Shaping a minibinder against TraA

A methionine lies at the heart of a helical surface on TraA, a plasmid transfer protein from Actinomycetes, with small side chains beside it and lysines and arginines farther out. A 75-residue minibinder is modelled against this surface. All structures and verdicts here come from computation, and none from experiment.

Target sequence: KTKVGGGLNLTFNATDKGVPAQGATAGQGGTAGKGTPGADFMSNEDIRAFSEHLRKEARNRAVERSMDAAQLEARLRNIPDASGRMAGSRARARRVTRYLKLIAAGEKAIAKWSTALYSAFEREFEAELIKIGKGRKADTAARTFNWR

Starting binder: SEELYRIVAKVLLGEIEFSDVPSLSPDIVDALRSHLDIVTEDDGYLDAFIEKIEGRSEESRELAERLREKRRANQ

Predicted complex (target, then binder):
């Protein structure tokens, strides 16, 4: 563990898979826990972890919802329509399940925007990232953003 | 729903096609093709699919491992 002088590189967790100290990376897959990894935004690594978590969760939901759409359609198509016909039941099932397909597409869009979040951070703060070089190298009397 | 995930996994592995599964109606096949389009969009979506099935059953976990092997072989 180290800290820095030289500008802003308080701690660089080059890390060996290391164990950051601030709890932002509790490793809990849990949104059931207290929050999204990195959501304290105390470092560039927090922002990366936050973005990666949002993207992963949205991708997971997109995969789930697209299968849910197939399952919902299978269930609904077997309900006879008001006239007792099964062909009308298929049309009704499609009219409902298209919205679940749209929900899946929305999750894909969220994953794309999550990636864009970190890309925008990299672009807007490129100079600061260059200063820490190989991902290397802060004060927390008050909570301050730390480059790591 | 676990059966549908296993069918999709076998299609991804190239072991069957949707037309080989007689219990699937054409409407369900169309929905599964849409699902497959999402799963195959990039490796991140394929990873999400693999993670979804690997905790479901021993058969599905074995399918998940075979998918990982196929992806490595395709690099």
């Amino acid at each position: 563990k180290t800290k820095v002088g030289g500008g802003l590189n308080l701690t660089f967790n080059a890390t060996d898979k290391g164990v950051p100290a601030q709890g932002a990376t509790a490793g809990q897959g849990g949104t059931a826990g207290k929050g999204t990894p990195g959501a304290d935004f105390m470092s560039n690594e927090d922002i990366r972890a936050f973005s990666e978590h949002l993207r992963k969760e949205a991708r997971n939901r997109a995969v789930e919802r697209s299968m849910d759409a197939a399952q919902l359609e299978a269930r609904l198509r077997n309900i006879p329509d008001a006239s007792g016909r099964m062909a009308g039941s298929r049309a009704r099932a499609r009219r409902v399940t298209r919205y679940l397909k749209l929900i899946a597409a929305g999750e894909k869009a969220i994953a794309k925007w999550s990636t864009a979040l970190y890309s925008a951070f990299e672009r807007e703060f490129e100079a600061e990232l260059i200063k820490i070089g190989k991902g290397r190298k802060a004060d927390t009397a008050a909570r301050t953003f730390n480059w790591r | 729903s676990e059966e549908l995930y296993r069918i999709v996994a076998k299609v991804l592995l190239g072991e069957i096609e949707f037309s080989d599964v007689p219990s699937l109606s054409p409407d369900i096949v169309d929905a599964l093709r849409s699902h497959l389009d999402i799963v195959t969009e990039d490796d991140g979506y394929l990873d999400a699919f693999i993670e979804k099935i690997e905790g479901r059953s021993e058969e599905s976990r074995e399918l998940a491992e075979r998918l990982r092997e196929k992806r490595r072989a395709n690099q």

The binder's Leu4 and Tyr5, in helix 1, and Leu32 and His35, in helix 2, surround that methionine, Met67. Helix 3 lies along the target from Lys56 to Glu64. Each mutant carries one swap in the binder and is compared with the parent sequence, the best design so far. A swap is carried forward only if it beats that parent.

What does p.Tyr45Phe do in helix 3? It is predicted to be very harmful. Tyr45 rests against the target's Arg59 and Lys108, and phenylalanine keeps both while adding Ala62 and Val63. However, helix 2 shifts its contacts, with Ala31, Leu32 and His35 losing the target's Ala70, Met67 and Val63, respectively. The missing hydroxyl may suit these charged surroundings and help seat the binder.

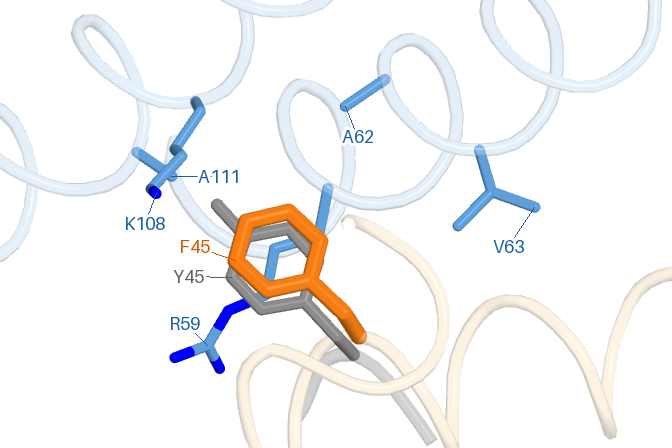
The p.Tyr45Phe swap near target Arg59, Ala62, Val63 and Lys108, with the old side chain gray, the new one orange and target residues blue. Throughout, dashed lines are the polar contacts of just the one model drawn; the discussion ignores those that don't recur across predictions.

How does the same exchange fare in helix 1, as p.Tyr5Phe? The calculation disfavors it. Both rings lie against the target's Met67 and nothing else changes at the interface, so the contacts do not explain the cost of removing the hydroxyl.

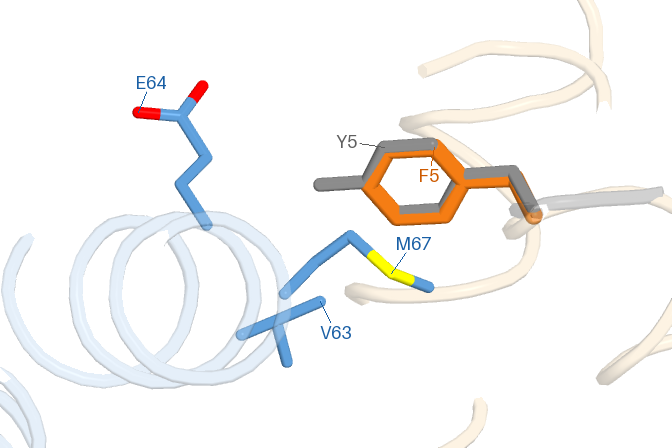
The p.Tyr5Phe swap beside target Val63, Glu64 and Met67.

What follows from p.Glu41Gln, in helix 2? This mutant underperforms in silico. Glu41 forms a salt bridge with the target's Lys108. Glutamine, similar in shape but neutral, still touches that lysine and hydrogen-bonds to it, which suggests that the negative charge itself is what counts.

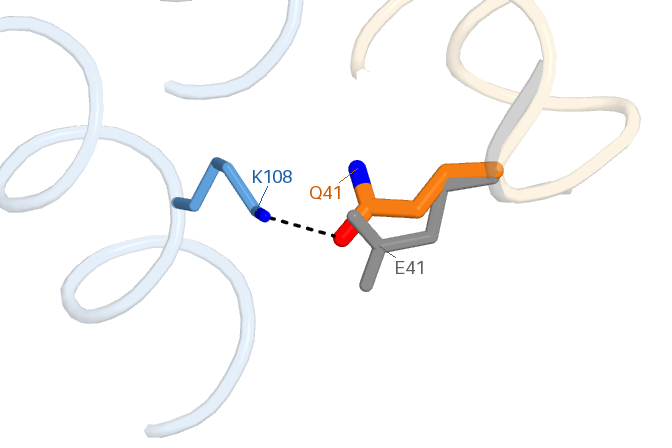
The p.Glu41Gln swap with target Lys108.

And p.Glu51Met, in helix 3? It is predicted to impair binding. The glutamate pairs with the target's Lys56, whereas methionine finds no lasting partner. A new hydrogen bond from the binder's Ser25 to the target's Arg77 apparently cannot repay the lost salt bridge.

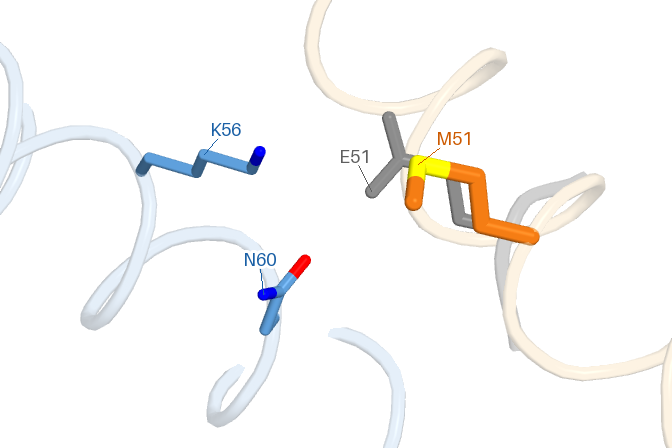
The p.Glu51Met swap near target Lys56 and Asn60.

What is the effect of a small, branched side chain in helix 1, p.Tyr5Val? The prediction is that it is harmful. Valine only grazes the target's Met67, where tyrosine lay against it, although the binder's Ile28 gains a contact with Glu73. Shorter reach may contribute, but phenylalanine has already shown that touching Met67 is not sufficient.

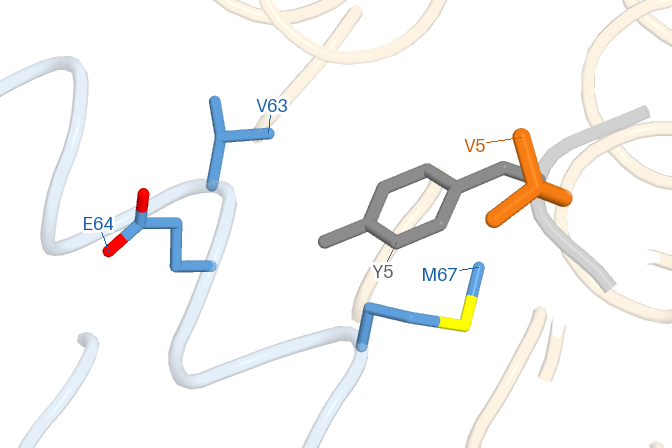
The p.Tyr5Val swap beside target Val63, Glu64 and Met67.

How does p.Ala48His compare with the parent sequence? It is predicted to be harmless but no real gain, so it is not kept. Ala48, in helix 3, sits against the target's Arg59 and Asn60. Histidine hydrogen-bonds to Asn60 and Glu64 and touches Val63. Meanwhile the binder's Glu51 loses its bridge to Lys56, and Ile38 and Tyr45 lose contact with Lys108. Gains and losses seem to cancel.

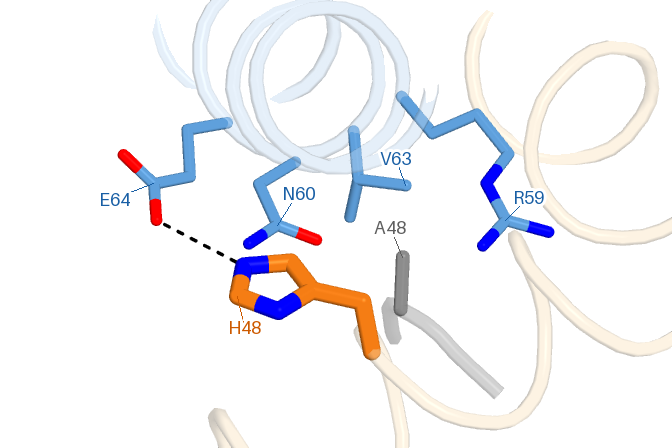
The p.Ala48His swap among target Arg59, Asn60, Val63 and Glu64.

What happens when p.Glu41Arg reverses a charge in helix 2? The calculation strongly disfavors the mutant. The salt bridge to the target's Lys108 disappears, and arginine makes no stable contact in its place. The binder's Ala31, Leu32 and His35 also lose contacts, as they do with p.Tyr45Phe. Repulsion from the lysine plausibly disturbs how the whole helix sits.

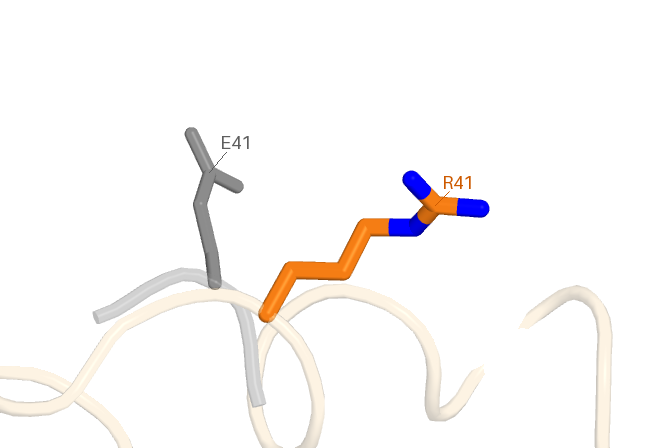
The p.Glu41Arg swap, with the old binder laid onto the new pose and no target residue near enough to draw.

What about p.His35Tyr, at the center of the interface? It underperforms in silico. His35, in helix 2, nestles against the target's Val63, Ser66 and Met67, hydrogen-bonding to Ser66 and the Met67 backbone. Tyrosine keeps those neighbors but trades both bonds for one to the Val63 backbone, and the binder's Ile38 loses Lys108. The compact histidine ring, with two nitrogens, probably matches the polar groups here better.

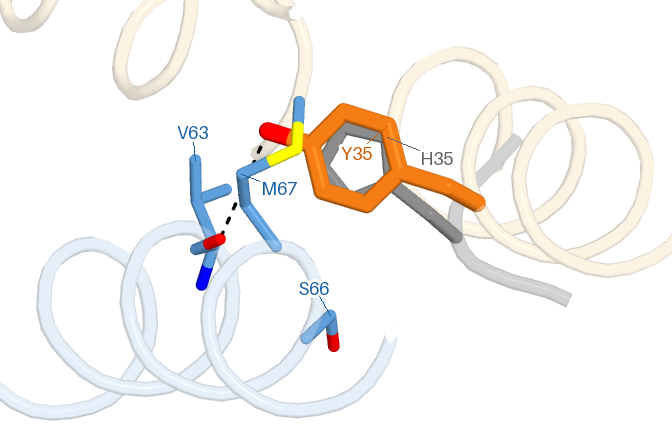
The p.His35Tyr swap against target Val63, Ser66 and Met67.

How does an aromatic ring fare in helix 3, with p.Glu51Tyr? Binding is predicted to be severely impaired. The swap removes the charge that pairs with the target's Lys56, and the binder can no longer be placed with confidence, so no new contacts can be read. Like methionine, tyrosine points to a need for the acid, though why it costs so much more is unclear.

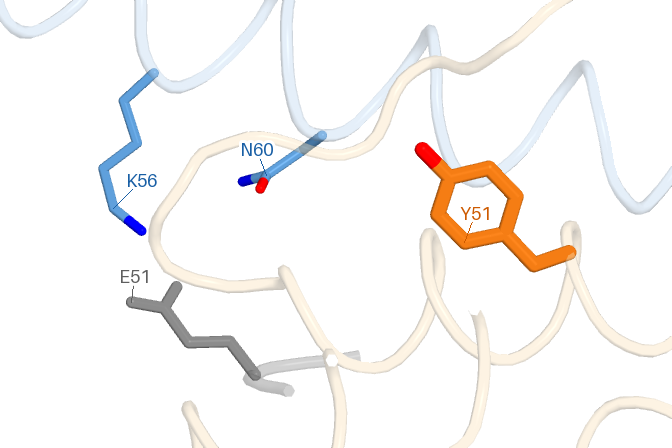
The p.Glu51Tyr swap near target Lys56 and Asn60, with the mutant laid onto the pose of the parent sequence.

What comes of p.Tyr45Leu? This swap is disfavored by the calculation. Leucine keeps tyrosine's contacts with the target's Arg59 and Lys108 and adds Ala62. Yet the binder's Leu32 loses Met67, and His35 loses both Val63 and its hydrogen bond to Ser66. Both purely hydrophobic replacements at position 45 thus unsettle helix 2, supporting a role for the hydroxyl.

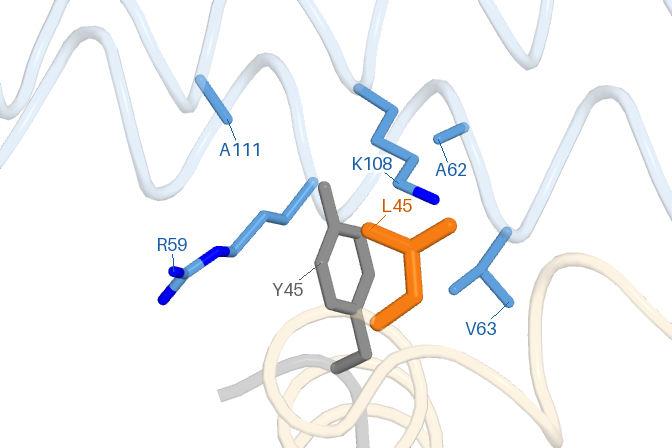
The p.Tyr45Leu swap among target Arg59, Ala62, Val63, Lys108 and Ala111.

What does a hydrophobic side chain do in helix 2, as p.Glu41Ile? It is predicted to be harmful. Isoleucine leans on the target's Lys108 without forming a salt bridge, and the binder's Ile38 loses its own contact with that lysine. The series fits a simple electrostatic reading: neutral side chains fall short of glutamate, and a positive one falls much further.

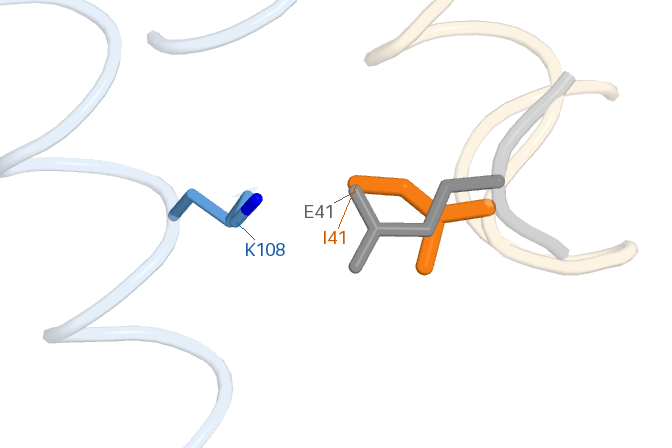
The p.Glu41Ile swap with target Lys108.

How does the long, flexible side chain of p.Ala48Met fare? The mutant underperforms in silico. Methionine retains alanine's contacts with the target's Arg59 and Asn60 and extends to Lys56, while the binder's Lys52 gains a hydrogen bond to Asn60. Added contacts do not account for a decline, though a greasy chain may be a poor match for such polar neighbors.

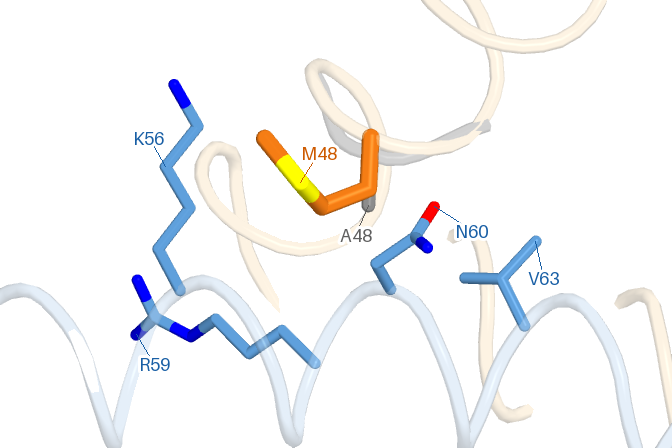
The p.Ala48Met swap near target Lys56, Arg59, Asn60 and Val63.

And a branched side chain in the same place, p.Ala48Leu? It is predicted to impair binding. Leucine touches the target's Arg59 and Asn60, as alanine does, but the binder's Glu51 loses its bridge to Lys56 and Ile38 loses Lys108. Histidine incurs those losses too and breaks even, perhaps because it offers hydrogen bonds that neither the leucine nor the methionine side chain supplies.

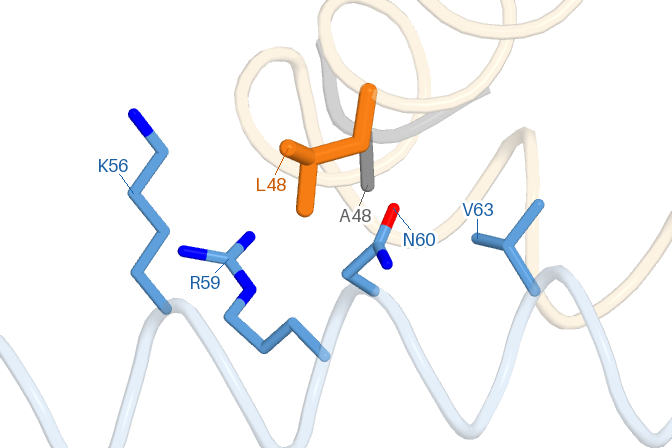
The p.Ala48Leu swap near target Lys56, Arg59, Asn60 and Val63.

What is the result of p.Leu4Phe, in helix 1? It outperforms the parent sequence in silico by a wide margin, and is carried forward. Leu4 touches the target's Met67 and Gln71. Phenylalanine keeps both and reaches Ala70 and Ala74, while the binder's Ile28 gains Glu73. The two alanines likely leave a shallow, nonpolar hollow that a broad ring covers better than leucine can.

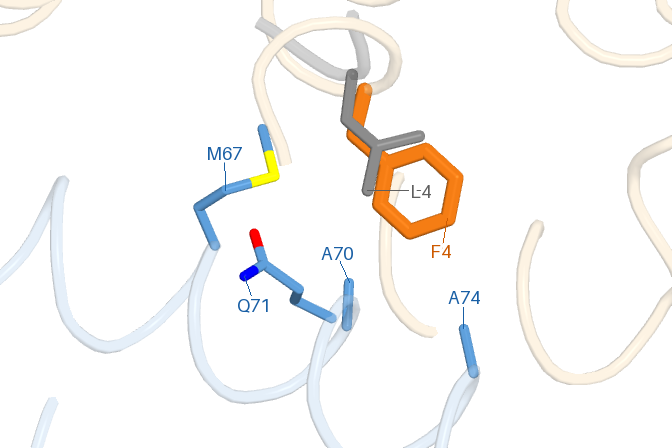
The p.Leu4Phe swap against target Met67, Ala70, Gln71 and Ala74.

With Phe4 in place, what does p.Tyr5Lys do next door? The calculation disfavors it, and Tyr5 stays. Lysine still lies against the target's Met67. Far away, the binder's Asp27 gains a salt bridge with Arg94 and loses its packing against Arg77. These changes offer no clear cause, but tyrosine is preferred over an aromatic, a branched and a charged alternative.

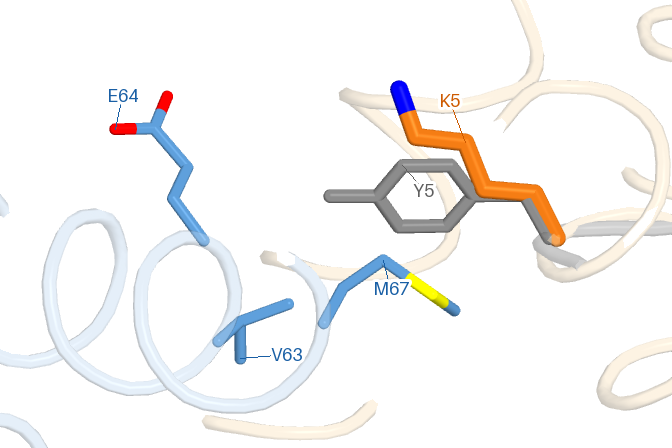
The p.Tyr5Lys swap beside target Val63, Glu64 and Met67.

How does p.Ser34Phe fare in helix 2? It is predicted to be helpful, and joins Phe4 in the parent sequence. Serine only brushes the target's Lys101, whereas phenylalanine settles against Ser66, Lys101 and Ala104. The binder's Asp27 also comes to rest against Arg90. The ring probably fills unused space, lying on small side chains and the hydrocarbon stem of the lysine.

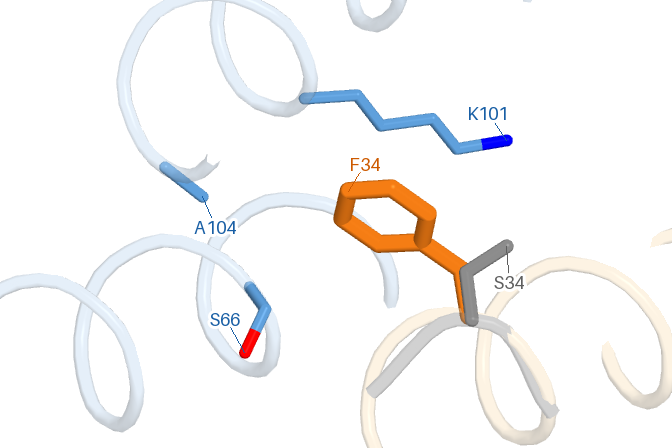
The p.Ser34Phe swap against target Ser66, Lys101 and Ala104.

The best design overall is therefore p.Leu4Phe + p.Ser34Phe. The calculation favors it greatly over the start and models its interface with confidence.

Final binder: SEEFYRIVAKVLLGEIEFSDVPSLSPDIVDALRFHLDIVTEDDGYLDAFIEKIEGRSEESRELAERLREKRRANQ

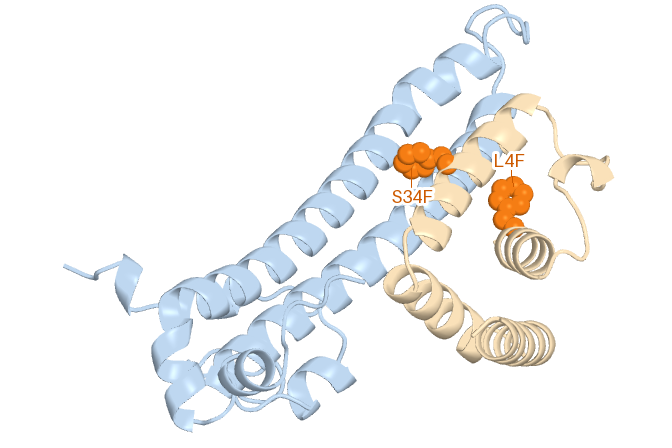
The whole final complex, with the target pale blue, the binder pale orange and the side chains that differ from the start as orange spheres.

What, then, does TraA want from a binder? The predictions favor aromatic rings where the target's side chains are small: Phe4 over Met67, Ala70, Gln71 and Ala74, and Phe34 against Ser66, Lys101 and Ala104. Near the center they favor the binder's His35, with its hydrogen bonds to Ser66 and the target backbone, and tyrosine at positions 5 and 45. The binder's Ile28, Ala31, Leu32, Ile38 and Phe49 add nonpolar packing, though none was varied.

Around the edge, the predictions favor acids facing the target's lysines, Glu41 for Lys108 and Glu51 for Lys56. The binder's Asp27, Asp42 and Lys52 form further salt bridges with Arg77, Arg59 and Glu64, also untested by swaps. Position 48 does best with alanine or histidine. The changes to avoid are neutralizing or reversing the acids at 41 and 51, putting hydrophobic bulk at 48, exchanging His35 for tyrosine, and stripping the hydroxyl from Tyr5 or Tyr45. Extra contacts are favored when they cover free, largely nonpolar surface and leave the existing charge pairs and central packing intact.